# Designing a minibinder against a RelE/ParE family toxin

Our target is a RelE/ParE family toxin from a type II toxin-antitoxin system of Sphingosinicellaceae.

Target sequence: MPRLRLTAATRRDLDAIYDHGFVTFGQATADRYAAMLVATAQSLLAFPLMGPEVPGRNPPLRRFSAESHVIYYRPDADGILVTRVLHARMATRGRV

Starting binder: MSKEKERYGVVLINNKNDGIYILVILNLSKGKAKMIDVKSEKEAIEVIKEEEGIDLKSLEELNFPQMTYEEALELLKEVMQ

Backbone model:
Amino acid sequence: MPRLRLTAATRRDLDAIYDHGFVTFGQATADRYAAMLVATAQSLLAFPLMGPEVPGRNPPLRRFSAESHVIYYRPDADGILVTRVLHARMATRGRV
Amino acid sequence: MSKEKERYGVVLINNKNDGIYILVILNLSKGKAKMIDVKSEKEAIEVIKEEEGIDLKSLEELNFPQMTYEEALELLKEVMQ
Repeated sequence: MPRLRLTAATRRDLDAIYDHGFVTFGQATADRYAAMLVATAQSLLAFPLMGPEVPGRNPPLRRFSAESHVIYYRPDADGILVTRVLHARMATRGRV
Repeated sequence: MSKEKERYGVVLINNKNDGIYILVILNLSKGKAKMIDVKSEKEAIEVIKEEEGIDLKSLEELNFPQMTYEEALELLKEVMQ
């Protein structure tokens, strides 16, 4: 069955996002935002090719924006591998 | 499903503990998702009309994977290990 998998870097990205949300807005808001991110990433299993490709990457890397963050992922035979989740401001400056 | 509607997906995250849903609207053509709080599936349909201009009688007219809030948080815990 296709699976959602995260790199170690993605797990660190999500920890930082959650911690910032918790400190700034409280636990309920941080939980809701994290649930949104993971649900969005899980949905990509049904539509793995819908995110635009990031130019110049081998193997191909795709992106999908979710609120203030961009989910970077690679579709593969096992589902998708999320490689980073970065703030849109950082993604716009090409830091992937 | 119409061509306009094929460009959209939705996830409705149902948090039974507080009675608030998280509607995630995925614009597949732009590769973008946004999050909106709603109180029901009926309100989700109204919000999709307001936000994207799409008239729906049912969320099943879109690509509609469902997930409970508890399922989303459990999935997060699993993938974070």

Every structure and outcome here is a computed prediction, untested by experiment.

## 1. M80K

We begin with M80K, in the binder's second helix, where methionine rests against target R11 and L14. The mutation is predicted to be neutral, so the starting binder remains our template. Lysine trades that packing for a salt bridge with target D15, apparently an even exchange.

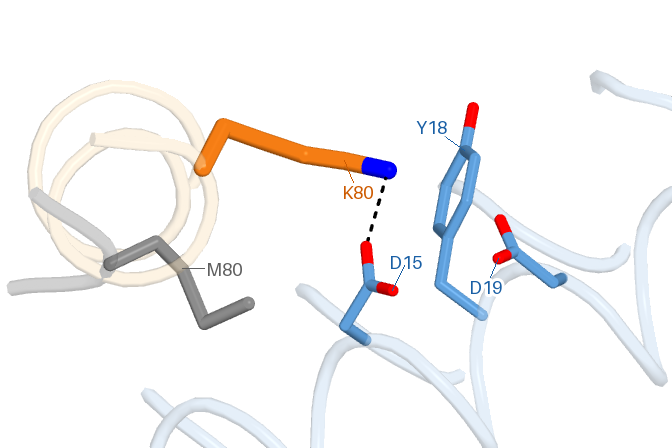
M80K overlaid near target D15, Y18 and D19, with the old side chain gray, the new one orange and target residues blue. These views use one predicted model apiece and draw its polar contacts as dashes; a bond that most other predictions lack is treated as absent in the text.

## 2. Y69L

In the same helix, Y69L replaces a tyrosine lying against target D31, R32 and A35. Predicted affinity rises sharply, and this becomes the template. Leucine only grazes those residues, but binder I13, V24 and L73 gain contacts with target A35, M36 and D31, respectively. Perhaps removing the bulky ring lets the neighbors settle closer.

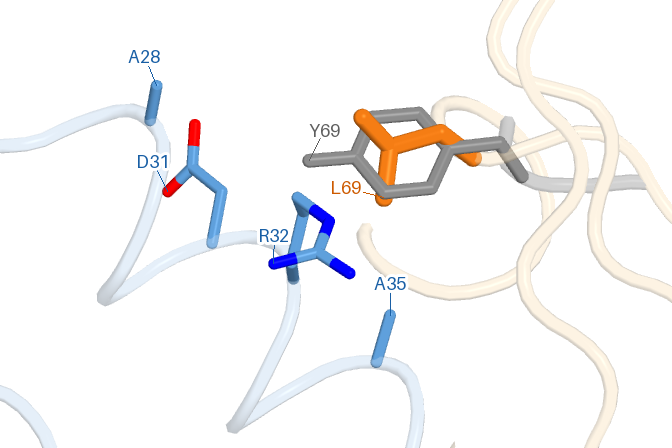
Y69L beside target D31, R32 and A35.

## 3. I13W+L26N+V79Y+M80Y

Now consider I13W+L26N+V79Y+M80Y. In the binder's sheet, I13 touches target A35 and A39, and L26 touches target F64; helical V79 and M80 cover target L4, L6, R11 and L14. We expect a far weaker binder. No reliable pose emerges, so contacts cannot tell us which mutation matters.

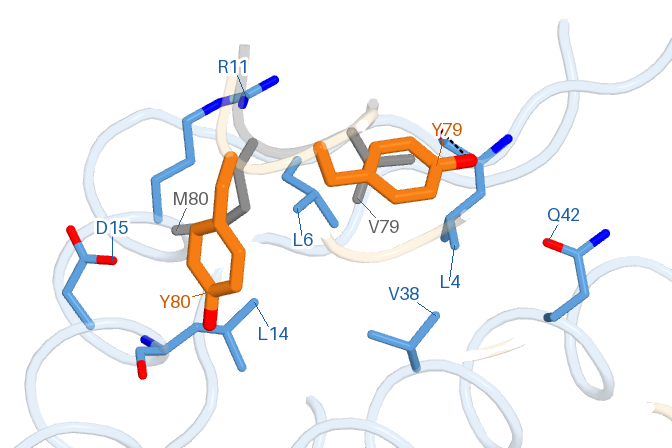
V79Y+M80Y near target L4, L6, R11 and L14.

## 4. D37R+L73F

D37R+L73F changes a third-strand aspartate that pairs with target R32, and a helical leucine touching target D31 and A35. The pair is predicted to be strongly deleterious. Phenylalanine keeps only the D31 contact, while the new arginine sits close to target R32. Turning attraction into repulsion is a likely cause, though neither mutation is tested alone.

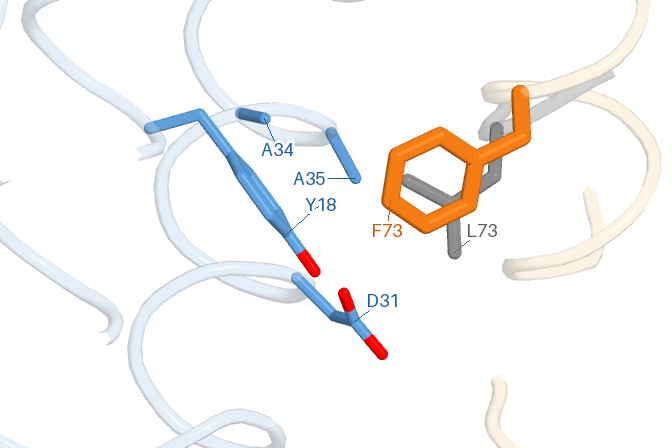
L73F near target Y18, D31, A34 and A35.

## 5. V24L+L26D+K32R+L75K

Next comes V24L+L26D+K32R+L75K. In the sheet, binder V24 and L26 meet target M36 and F64, while K32 skims target F64 and S65. Helical L75 contacts target V38 and Q42. Predicted affinity falls steeply, with no dependable pose to inspect. Placing charges at hydrophobic contacts may be responsible.

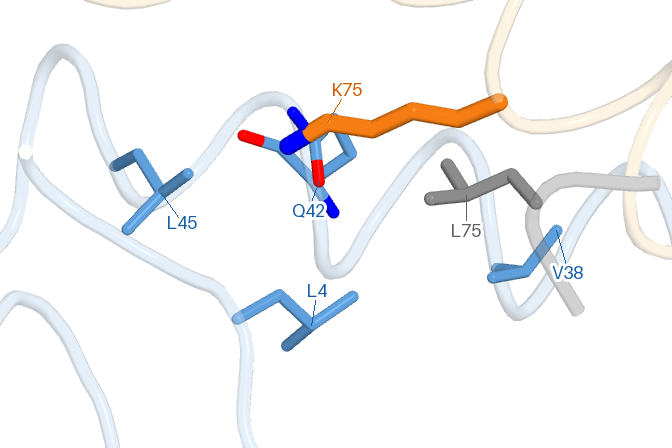
L75K laid onto the template's pose, near target L4, V38, Q42 and L45.

## 6. E51R+L62P

E51R+L62P alters the binder's first helix and a loop, at positions without steady target contact. It is predicted to boost binding, and we carry both mutations forward. Neither new residue engages the target, but binder E60 replaces N63 against target F47. Proline may reshape the loop, although the contacts do not clearly explain the gain.

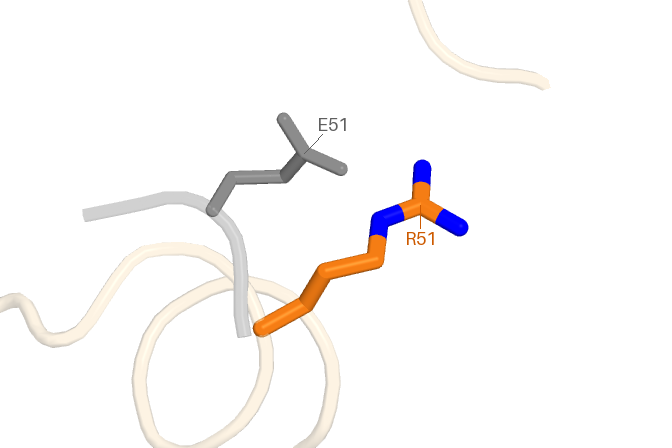
E51R in overlay, with no target residue close enough to draw.

## 7. L28T

L28T changes a loop leucine nestled against target F47, M50 and F64. This is predicted to diminish binding. Threonine reaches only M50, and binder G31 loses a hydrogen bond to target S65. A shorter, more polar side chain probably covers this greasy patch less well.

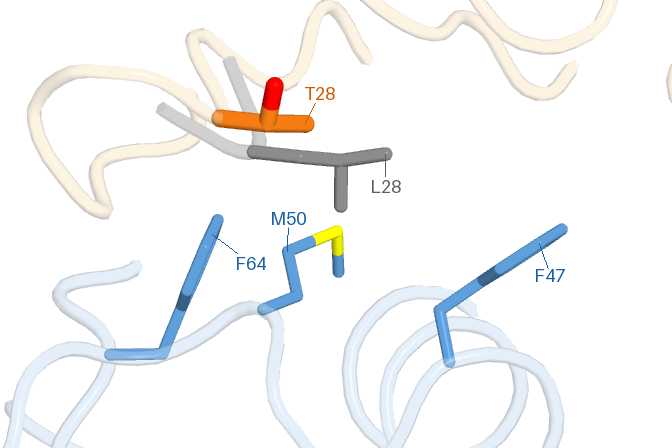
L28T beside target F47, M50 and F64.

## 8. I22L+M80K

With I22L+M80K, we change a second-strand isoleucine touching target R32 and the methionine that now contacts target L6, R11 and L14. The design is expected to be a weaker binder. Leucine preserves the R32 contact, but lysine keeps only R11 and forms no salt bridge, so the lost packing may go uncompensated.

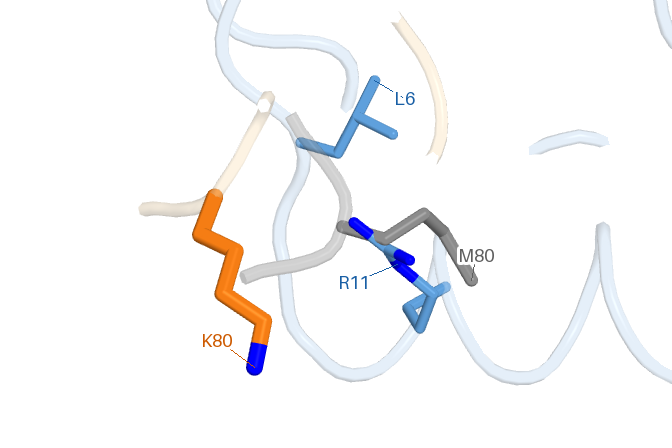
M80K overlaid near target L6 and R11.

## 9. R7D+A33I+L76M+V79W

Take R7D+A33I+L76M+V79W. Binder loop residue R7 touches target M50. On the third strand, A33 meets target F64 and A66 and makes backbone hydrogen bonds with target S65 and E67. Helical L76 contacts target V38, and V79 contacts target L4 and L6.

Together, these mutations are predicted to diminish binding greatly. The enlarged side chains reach more of the target, yet aspartate lets go of M50 and isoleucine loses the backbone bonds. Disrupted strand pairing may outweigh the extra packing.

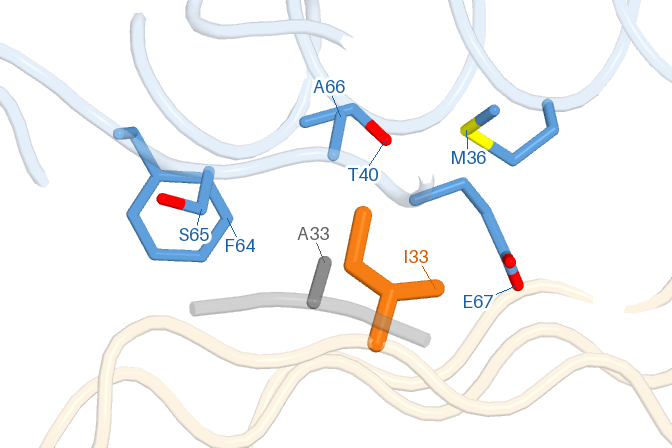
A33I near target M36, F64, S65, A66 and E67.

## 10. M80K

Here is M80K alone on the current template, replacing the methionine against target L6, R11 and L14. Predicted affinity falls. Lysine merely brushes R11, with no bridge to target D15, and binder V79 loses target L4. The missing bridge could explain the difference from design 1, and the decline in design 8 need not involve I22L.

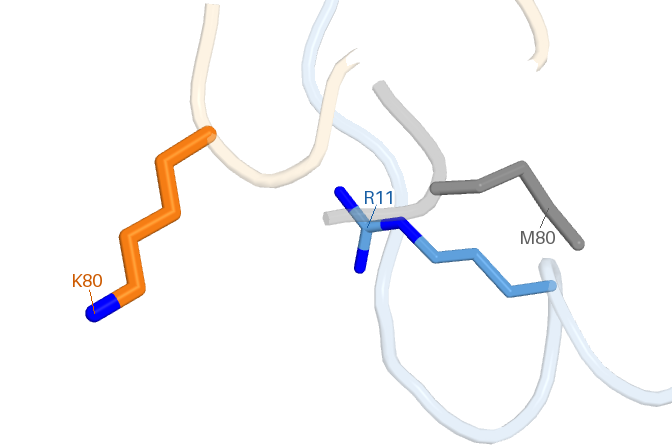
M80K overlaid beside target R11.

## 11. K34N+L69R

K34N+L69R replaces a third-strand lysine that skims target E67 and the helical leucine against target D31. The combination is predicted to be highly deleterious. Asparagine still skims E67, while arginine only grazes target A35 and makes no salt bridge with D31. Like tyrosine, it may be too large here, though its effect is not isolated.

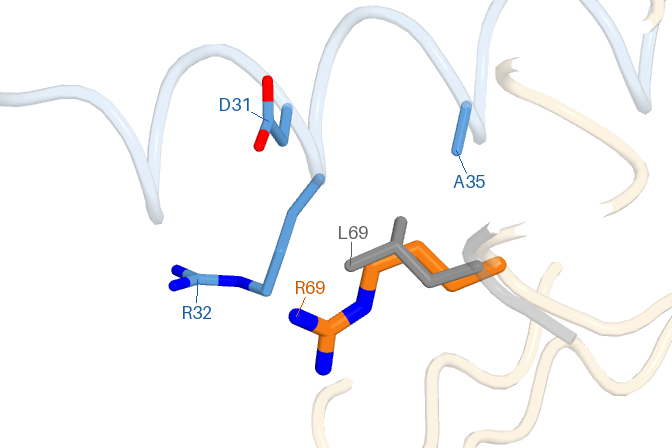
L69R near target D31, R32 and A35.

## 12. L28D+E60Y

We return to the loops with L28D+E60Y. Binder L28 touches target F47, M50 and F64, and binder E60 also meets F47. Predicted affinity is essentially unchanged, and we keep the template. Aspartate, like threonine earlier, retains only M50, but tyrosine covers both F47 and M50, possibly making up the loss.

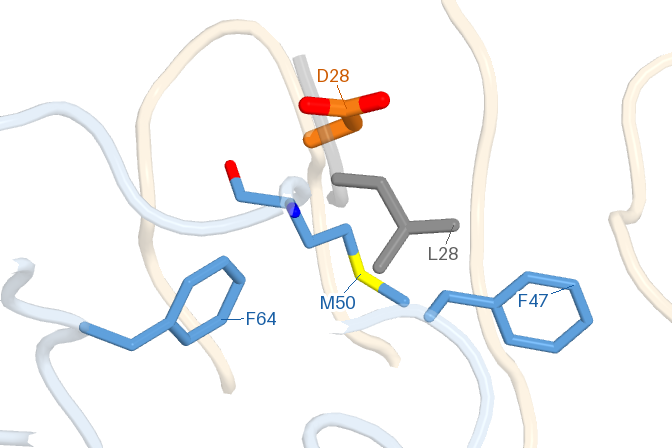
L28D beside target F47, M50 and F64.

## 13. L26Q+L28M

L26Q+L28M changes the strand leucine against target S43 and F64, and the loop leucine against target F47, M50 and F64. We expect weaker binding. Glutamine hydrogen-bonds to S43 and methionine keeps F47 and M50, but both lose F64. The polar bond seems a poor substitute for covering that aromatic ring.

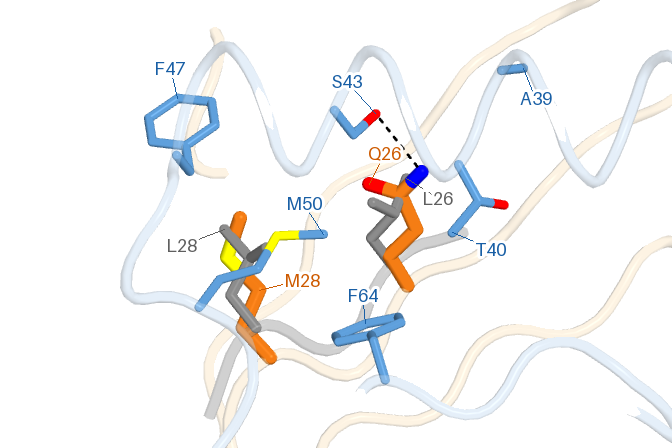
L26Q+L28M near target S43, F47, M50 and F64.

## 14. V11F+M67W

V11F+M67W enlarges two strand residues: binder V11 lightly touches target A39 and S43, and binder M67 rests on A39. The pair is predicted to be neutral and is not kept. Phenylalanine contacts target A39, T40 and S43, and tryptophan adds target Q42. Meanwhile binder V24 loses target M36, perhaps offsetting those gains.

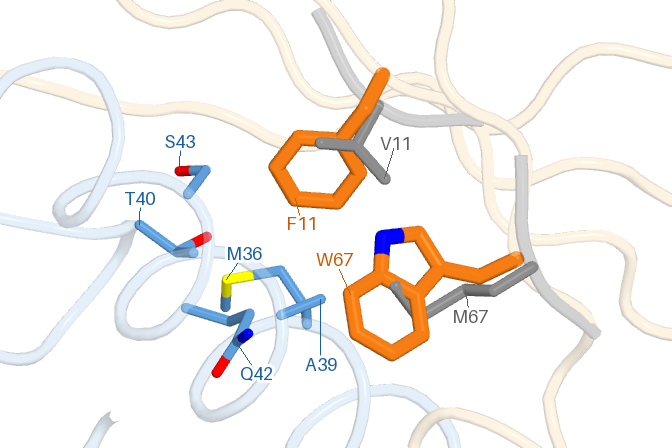
V11F+M67W near target M36, A39, T40, Q42 and S43.

## 15. N15D+I22L+E61T+M80K

Now take N15D+I22L+E61T+M80K. Binder N15, on the first strand, has no steady partner; I22 touches target R32, loop residue E61 touches target F47, and M80 meets target L6, R11 and L14. The set is predicted to be beneficial and becomes the template.

Binder D15 and D18 now form salt bridges with target R32, while L22 and T61 keep their predecessors' contacts. Binder K80 touches target R11 and bridges to the target's own D15. Since M80K alone has shown no predicted benefit, the charge pairing around R32 is a plausible explanation, but no design isolates it.

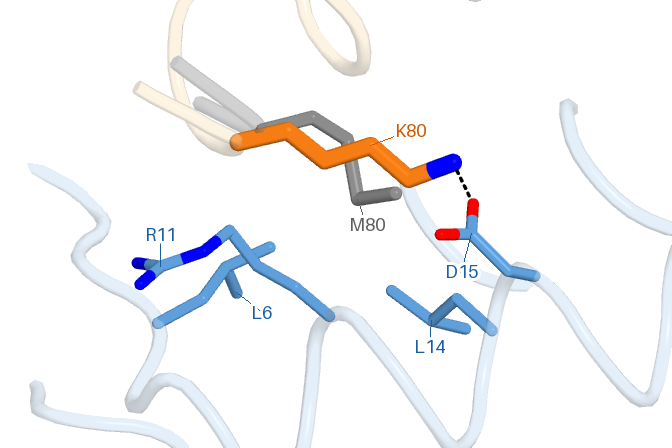
M80K near target L6, R11, L14 and D15.

## 16. L22V+A33G

L22V+A33G trims two strand residues: binder L22 touches target R32, and A33 touches target A66 while pairing with target S65 and E67. Predicted affinity falls. Valine keeps R32 and glycine keeps the backbone bonds, but the A66 contact disappears, and binder K80 loses target R11. Alanine may be the best fit at position 33, with glycine too flexible and isoleucine too bulky, though neither is tested alone.

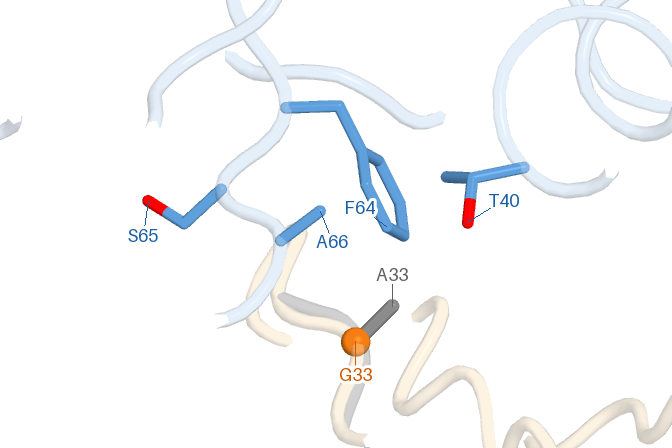
A33G near target T40, F64, S65 and A66.

## What this target wants

The best design is number 15, carrying N15D+I22L+E51R+E61T+L62P+Y69L+M80K, and it is expected to be a far stronger binder than the start.

Its sequence: MSKEKERYGVVLINDKNDGIYLLVILNLSKGKAKMIDVKSEKEAIEVIKEREGIDLKSLETPNFPQMTLEEALELLKEVKQ

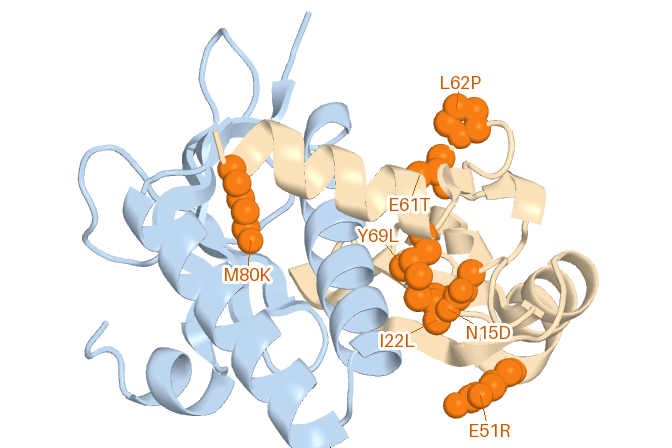
The final complex, with the target pale blue, the binder pale orange and side chains that differ from the start as orange spheres.

The predictions favor a hydrophobic face of moderately sized side chains. Binder I13, V24, M67, L73, L75 and L76 cover the target helix from D31 to Q42, and binder V79 meets target L4 and L6. Leucine at binder position 69 is the clearest single gain. Leucines at 26 and 28 suit the patch around target F64, and alanine at 33 suits backbone pairing with target S65 and E67.

Around that face, they favor complementary charges: acidic binder residues at 15 and 18 near target R32, and lysine at 80 only when it reaches target D15. They argue against positive charge beside target R32, uncompensated polar residues at hydrophobic contacts, and bulk that disturbs the paired strands.